# Fitting a three-helix minibinder to a response regulator

The target is a two-domain response regulator from Bacteroidota, with a CheY-like receiver domain and an HTH DNA-binding domain.

Target sequence: MSNPIKLFIVDDHQMLIEGIKSLLQDETTIKIVGTATTAELCKQFFIAQSADVVFMDINLPDMSGIDLTKFLIEKYPNLNIIALSTFTQGTYVRKMIENGAKGYLLKNASKFEILKAIETVKSGQKYLTPEAEEALKYEINLQKKLPKITKREKEVLILIVEGLTNNQIAEKLFISIDTVDSHRKNLYSKLNVNNTAMLIGFVNENKFLDS

Starting binder: MSEEFERLFREYLADFLEILREFGVSLDDQAVIDEMRERAIRVAGDPKRFALALGGFFYGYMNRLPRRAR

This is the structural model for those sequences.
Amino acid sequence: MSNPIKLFIVDDHQMLIEGIKSLLQDETTIKIVGTATTAELCKQFFIAQSADVVFMDINLPDMSGIDLTKFLIEKYPNLNIIALSTFTQGTYVRKMIENGAKGYLLKNASKFEILKAIETVKSGQKYLTPEAEEALKYEINLQKKLPKITKREKEVLILIVEGLTNNQIAEKLFISIDTVDSHRKNLYSKLNVNNTAMLIGFVNENKFLDS
Amino acid sequence: MSEEFERLFREYLADFLEILREFGVSLDDQAVIDEMRERAIRVAGDPKRFALALGGFFYGYMNRLPRRAR
């Protein structure tokens, strides 16, 4: 009989942590080696202790679970991180995978799904629910279809969406008003819109600036 | 239940309600809350068993929620 897989749980709701403990209480293949309700407590655990798999809440009070994943994988490249979320969103799936996560689960995943996810990521494979796979595929296709804009055009676009005038944009970016106008016209052309209202509408409809 | 366990129950219920809100669900069924309280009372001498029992009830309830992507 092999040693149990060491599981660490990070979630800002103690009740979720207790729910997972209850669900897994009779499992001899898994040992919960620690829990944390904040990113800081999670970091402190890993200074002196280890785990095989981490369940990572995306929304933590002191740091995004997306950023905490990057931090942990940079320090512990062999750590297997499985995201936990209340819903599936392709942007979150993409960002977690890009930062080194190997799985994505809903917080109401069944015992079978949890055990399968742990086994799968421990074996070196990724675990995504069909919903997460579909959401990621849709997100990737949206990224492929979206027009490409320059770094400078993106900076201008962000400030337009925030409601700044050309004068305010010029001041903030340390460029001339004429340069701001050129970037606006390039944005209109590249994004196939005719005015600022349509530009903002395009950004919102396509989640064009969601990072 | 002691004051300590009553306070803990309220904290756990607040967690439960907040997670449900994140799923887009409001809990307005007093029968569910009463069942949580009854489970809590049966184990209210042992903080570890108290937490585990409520966690189990909560996870069972959540497992029945819809799983649609947005």

Structures and binding effects alike were computed, by scoring interfaces in predicted models; none was measured.

## Helix 1 beside target Gln14 and Met15

The first mutant carried Y12F + D15Q + L52K. It came out ahead of the starting design in the prediction and became the incumbent. Binder Phe12 kept Tyr12's contacts with target Gln14 and Met15 and added Glu18. Gln15 preserved the side-chain hydrogen bonds of Asp15 to the backbone of target Gln14 and Met15, but without the negative charge, which may have helped. On helix 3, Lys52 kept Leu52's contact with target Ser22 and lost the one with Lys21.

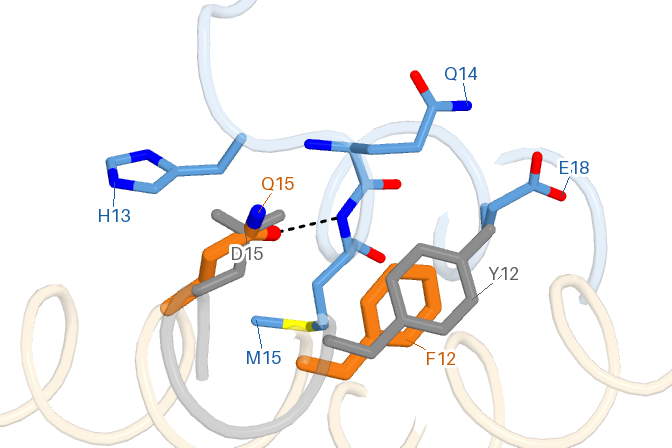
Y12F and D15Q beside target His13, Gln14, Met15 and Glu18, with old side chains gray, new ones orange and target residues blue. Dashes in these pictures mark polar contacts in a single prediction; the text follows the consensus of the predictions, so the two can differ.

Next came Q15E + E22S + G55A + L65M, built on that incumbent. Its predicted affinity fell sharply, so the incumbent stayed. Binder Gln15 had bonded to the backbone of target Gln14 and Met15, and Glu22 had rested on Thr86; Gly55 and Leu65 had made only slight contacts. The model gave no dependable placement for the mutant, so its new contacts can't be read. One possible factor is that Q15E put a negative charge back at position 15.

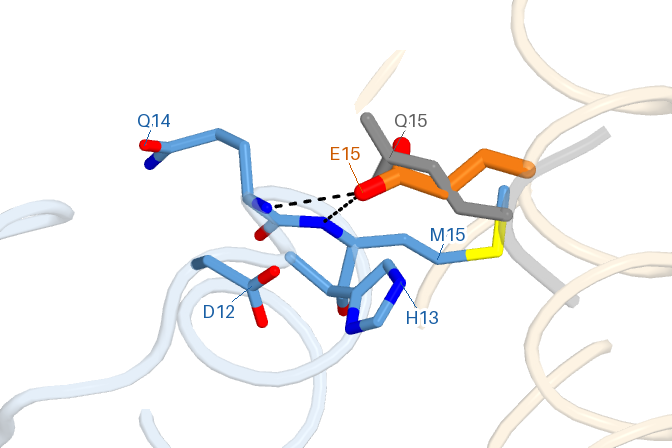
Q15E beside target Asp12, His13, Gln14 and Met15.

## The Asn108 side of helix 3

The mutant L8V + R37K + I41A + N63A ranked higher than the incumbent in the prediction and replaced it. Binder positions 8, 37 and 41 had no steady contact with the target before or after. At position 63, Asn had used its side chain to hydrogen-bond to the backbone of target Asn108 and had touched Ser110; Ala kept only a light contact with Asn108. Elsewhere, binder Glu22 gained a hydrogen bond to target Thr86, and Lys52 gained both a hydrogen bond and packing with Gln25. The contacts don't show which mutation was responsible.

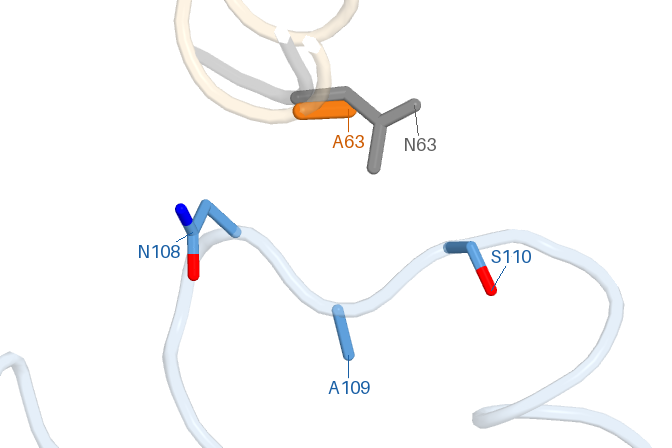
N63A beside target Asn108, Ala109 and Ser110.

## The middle of helix 1 and the C-terminal arginines

With I19A + E22D + A51N, predicted affinity fell a long way, and the incumbent was kept. Ala19 still touched target His13, as Ile19 had, but with a smaller side chain. Asp22 gave up Glu22's contacts with target Thr86, bonded to His13 instead and sat close to target Asp12, where two like charges probably repel. Position 51 touched Glu18 only lightly with either residue. Binder Phe12 also lost its contacts with target Gln14 and Glu18.

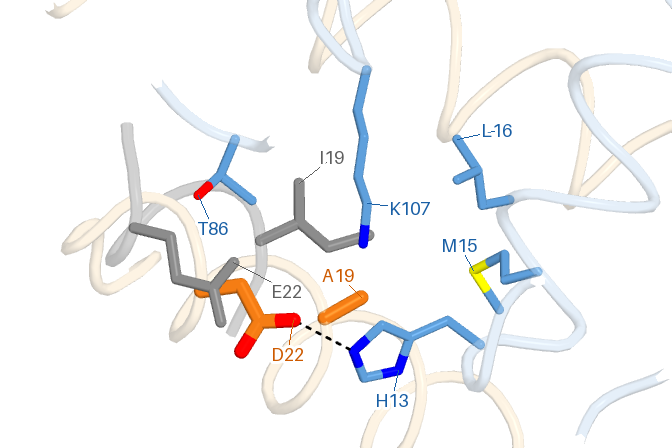
I19A and E22D beside target His13, Met15, Leu16, Thr86 and Lys107.

The mutant F16I + F58M + R67Q + R68E also came out far behind in the prediction, leaving the incumbent in place. Ile16 still lay against target Met15, and Met58 touched both Met15 and Leu16, where Phe58 had touched Met15 alone. The clearest loss was at position 67: Arg had formed a salt bridge with target Glu113, and uncharged Gln cannot. That may have contributed. Position 68 had no steady contact in either design.

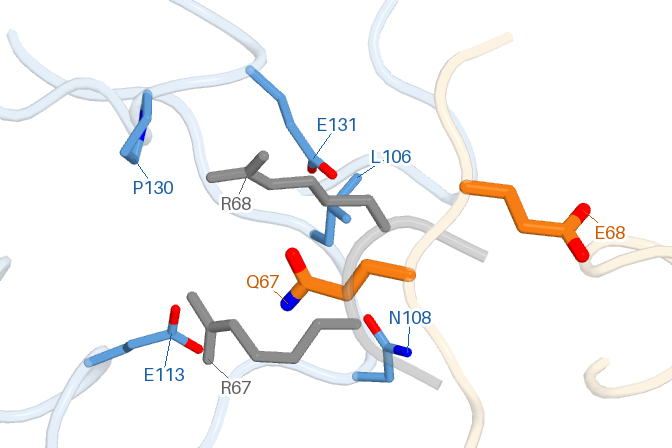
R67Q and R68E beside target Leu106, Asn108, Glu113, Pro130 and Glu131.

## Position 52 and the first turns of helix 1

F16W + I19V + K52Y + L65I ranked far lower than the incumbent, which carried on unchanged. Yet the modelled contacts looked richer. Tyr52 kept Lys52's contacts with target Ser22 and Gln25, touched Lys21 and hydrogen-bonded to its backbone. Trp16 stayed on Met15, Val19 touched Met15 as well as His13, and position 65 barely changed. Binder Glu22 did lose its hydrogen bond to target Thr86, but the contacts don't account for so large a predicted drop.

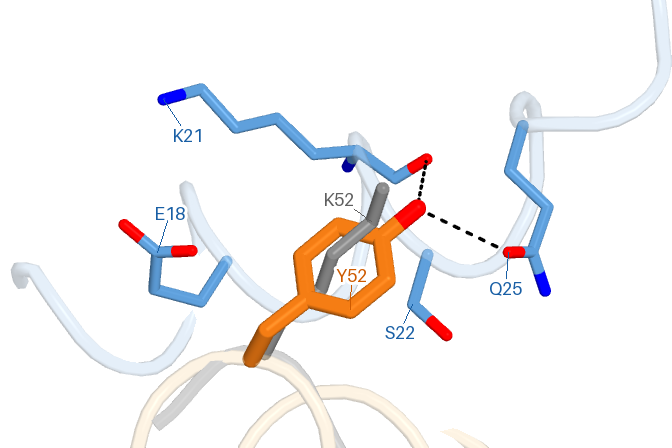
K52Y beside target Glu18, Lys21, Ser22 and Gln25.

For F12M + Q15S + E18P + R68S, predicted affinity fell plainly, though less steeply, and the incumbent held. Met12 touched the same target residues as Phe12: Gln14, Met15 and Glu18. Ser15 kept the hydrogen bonds to the backbone of Gln14 and Met15 but, being shorter, no longer reached His13. Pro18 lost Glu18's hydrogen bond to target His13. Proline also tends to disturb helices, a likely cost in the middle of helix 1. Position 68 again had no steady contact.

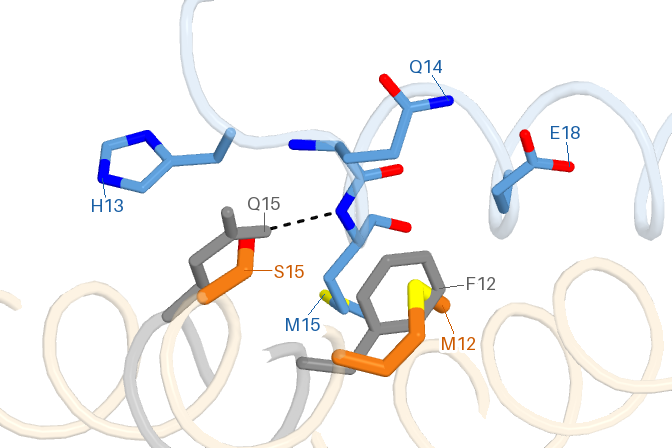
F12M and Q15S beside target His13, Gln14, Met15 and Glu18.

## Tyr59 and its surroundings

The mutant I19A + K52N + Y59F came out far behind in the prediction, so the incumbent remained. Binder Tyr59 had the broadest set of contacts in the interface, touching target Leu16, Gly19, Ile20, Leu23, Lys107, Asn108 and Ala109, with side-chain hydrogen bonds to the backbone of Lys107 and Ala109. Phe has no hydroxyl and cannot make those bonds, which probably hurt. The mutant's placement was too uncertain to compare its contacts at positions 19, 52 or 59.

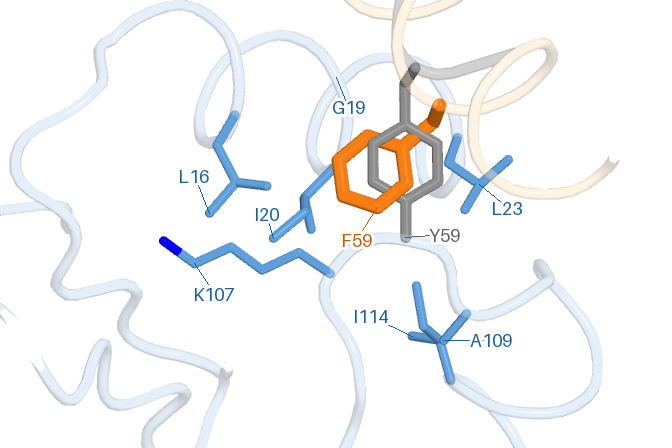
Y59F beside target Leu16, Gly19, Ile20, Leu23, Lys107, Ala109 and Ile114.

F12D + I19V + K52V ranked far lower in the prediction, and the incumbent was retained. Asp12 kept only target Met15 of Phe12's three contacts; a charged side chain is probably a poor partner for that hydrophobic residue. Val19 held on to His13. Val52 lost Lys52's contacts with Ser22 and Gln25 and touched Glu18 instead. New contacts from binder Leu54 to Met15 and from Phe58 to Leu16 did not make up the difference.

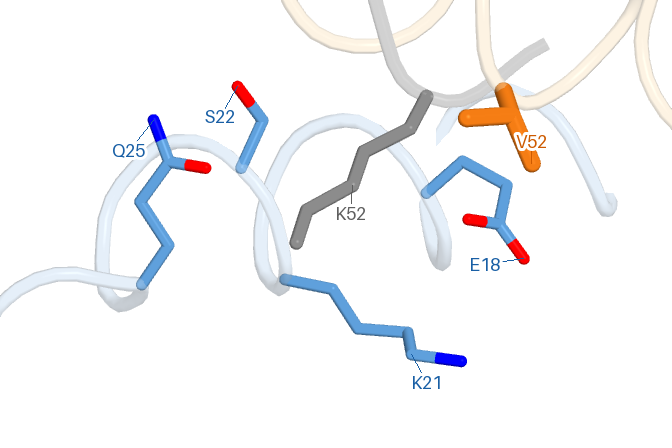
K52V beside target Glu18, Lys21, Ser22 and Gln25.

## Phe16 and Phe23, facing Met15 and Thr86

F16D + E18A + F23Y + R67Q brought another large fall in predicted affinity, and the incumbent stood. In the incumbent, binder Phe16 lay against target Met15, Glu18 bonded to His13, Phe23 covered Thr86, Lys107 and Asn108, and Arg67 paired with Glu113. The mutant had no trustworthy placement. Still, neither Ala18 nor Gln67 has a side chain able to replace the lost interaction in kind, a plausible part of the decline.

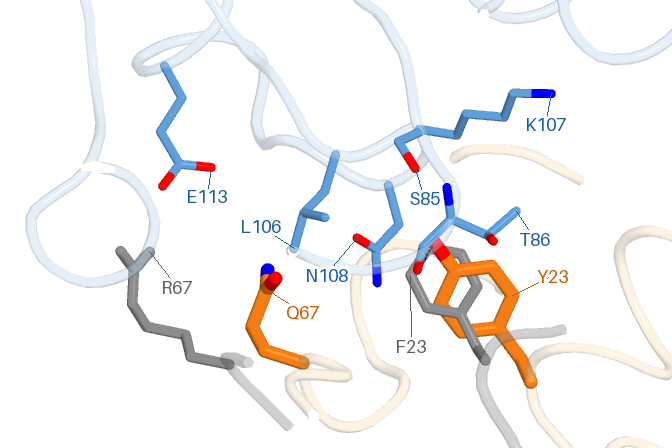
F23Y and R67Q beside target Ser85, Thr86, Leu106, Lys107, Asn108 and Glu113.

The mutant F16V + F23Q + K52N + G56H was also predicted to bind much more weakly than the incumbent, which was kept. Two aromatic rings, at binder positions 16 and 23, gave way to a smaller and a polar side chain, and that probably weakened the hydrophobic contact. Lys52 had reached target Ser22 and Gln25, while Gly56 had lightly touched Glu18, Gly19 and Ser22. The mutant's own contacts could not be read with confidence.

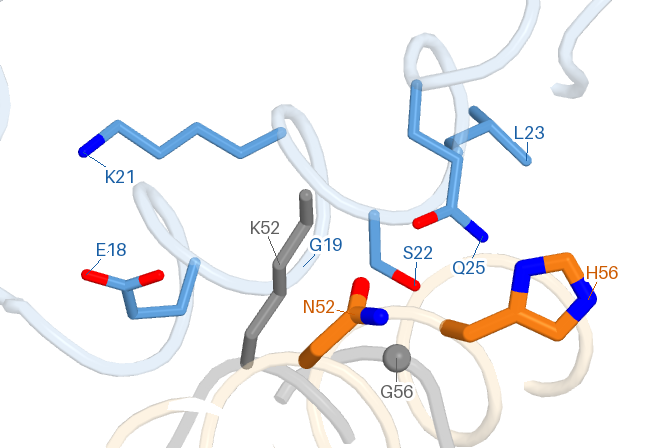
K52N and G56H, laid onto the earlier design's pose, beside target Glu18, Gly19, Lys21, Ser22, Leu23 and Gln25.

## The aromatic pair on helix 3, and helix 1 again

F58Y + Y59W + R68H ranked far below the incumbent in the prediction and was not adopted. Tyr58 added contact with target Leu16 and a side-chain hydrogen bond to the backbone of Lys107. Trp59 gained Ile114 and a bond to the backbone of Gly19, but lost Leu16, Leu23 and Tyr59's bonds to the backbone of Lys107 and Ala109. The larger Trp may not fit this site as well. Position 68 remained without steady contact.

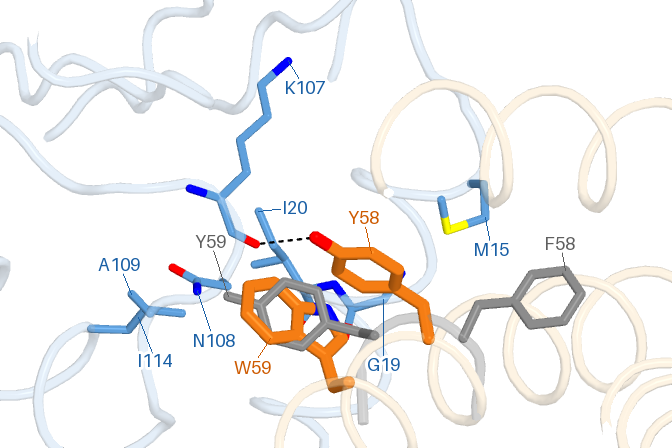
F58Y and Y59W beside target Met15, Gly19, Ile20, Lys107, Asn108, Ala109 and Ile114.

With F16R + I19S + F23Y + G55E, predicted affinity dropped sharply, and the incumbent survived. Binder Phe16 and Ile19 had rested on target Met15 and His13; Arg16 and Ser19 replaced hydrophobic side chains with polar ones, a likely handicap. Phe23 had covered Thr86, Lys107 and Asn108, and Gly55 had only brushed Met15, Glu18 and Gly19. No reliable placement emerged to show what the new residues did.

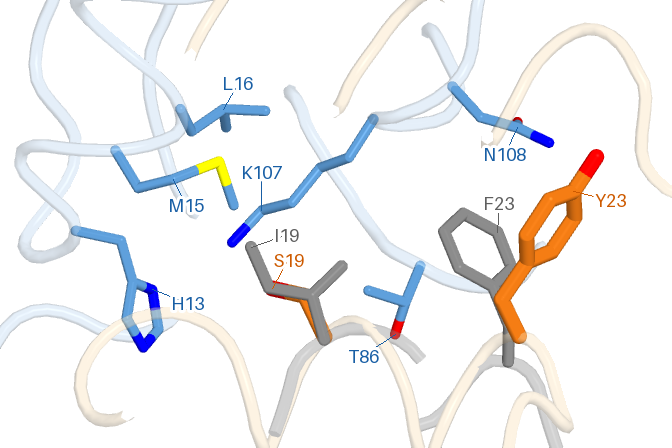
I19S and F23Y, laid onto the earlier design's pose, beside target His13, Met15, Leu16, Thr86, Lys107 and Asn108.

F12Y + A51G + K52R ranked level with the incumbent in the prediction, so the incumbent was not replaced. Tyr12 touched the same Gln14, Met15 and Glu18 as Phe12, and position 51 still only grazed Glu18. Arg52 gave up Gln25 but formed a salt bridge with target Glu18 while sitting near positively charged Lys21. That attraction and repulsion may roughly cancel.

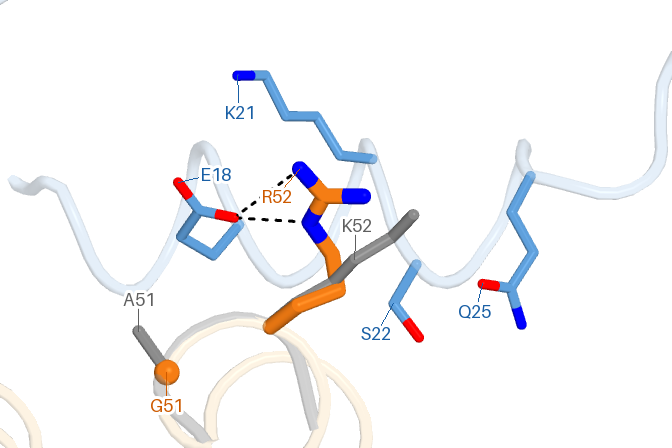
A51G and K52R beside target Glu18, Lys21, Ser22 and Gln25.

The mutant F12Y + E22K + K52Y + Y59E came out far behind in the prediction, and the incumbent kept its place. Glu59 put a negative charge where Tyr59 had packed against target Leu16, Ile20 and Leu23, probably a poor match for those hydrophobic side chains. Lys22 also reversed the charge of Glu22, which had bonded to Thr86. The mutant's placement was again unreliable.

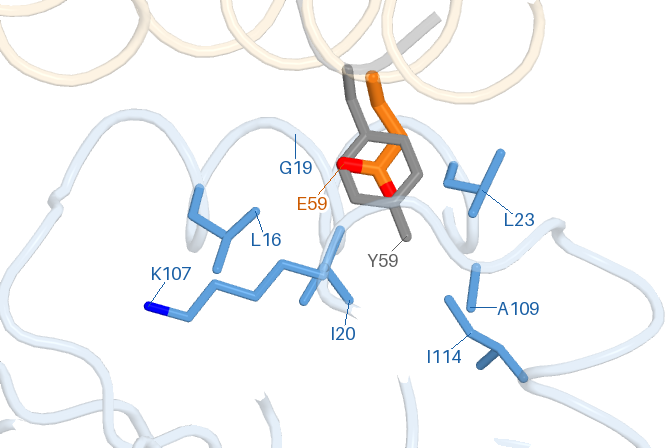
Y59E, laid onto the earlier design's pose, beside target Leu16, Gly19, Ile20, Leu23, Lys107, Ala109 and Ile114.

## The best design

The overall best was the mutant that introduced L8V + R37K + I41A + N63A on top of Y12F + D15Q + L52K. Its predicted affinity was far higher than that of the starting design.

Best binder: MSEEFERVFREFLAQFLEILREFGVSLDDQAVIDEMKERAARVAGDPKRFAKALGGFFYGYMARLPRRAR

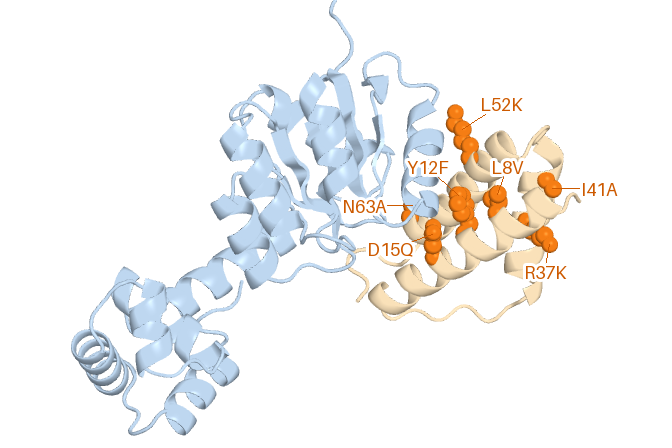
The whole complex, with the target pale blue, the binder pale orange and the side chains that differ from the start shown as orange spheres.

## What this target wants from a binder

The predictions favor Tyr at binder position 59, where its ring meets target Leu16, Ile20 and Leu23 and its hydroxyl serves the backbone of Lys107 and Ala109. Phe, Trp and Glu there all appeared in mutants that fell far behind.

On helix 1, they favor an aromatic residue at position 12, where Phe and Tyr both appeared in top-ranked designs; Phe at 16 and 23; and Ile at 19. Position 15 seems to suit a neutral polar side chain long enough to reach His13 as well as the backbone of Gln14 and Met15: Gln rather than Glu or Ser. Glu at 18 and 22 supplies hydrogen bonds to His13 and Thr86, and no replacement tried at either position came out ahead.

On helix 3, position 52 favors a positive charge, Lys or Arg, over Tyr, Asn or Val. Phe58 is best left alone, and Ala is tolerated at 63. In the C-terminal loop, Arg67 is worth keeping for its salt bridge with Glu113.

The things to avoid are acidic side chains at positions 12, 16 and 59, and proline within helix 1. These lessons remain tentative, because every mutant combined several mutations and none was tested alone.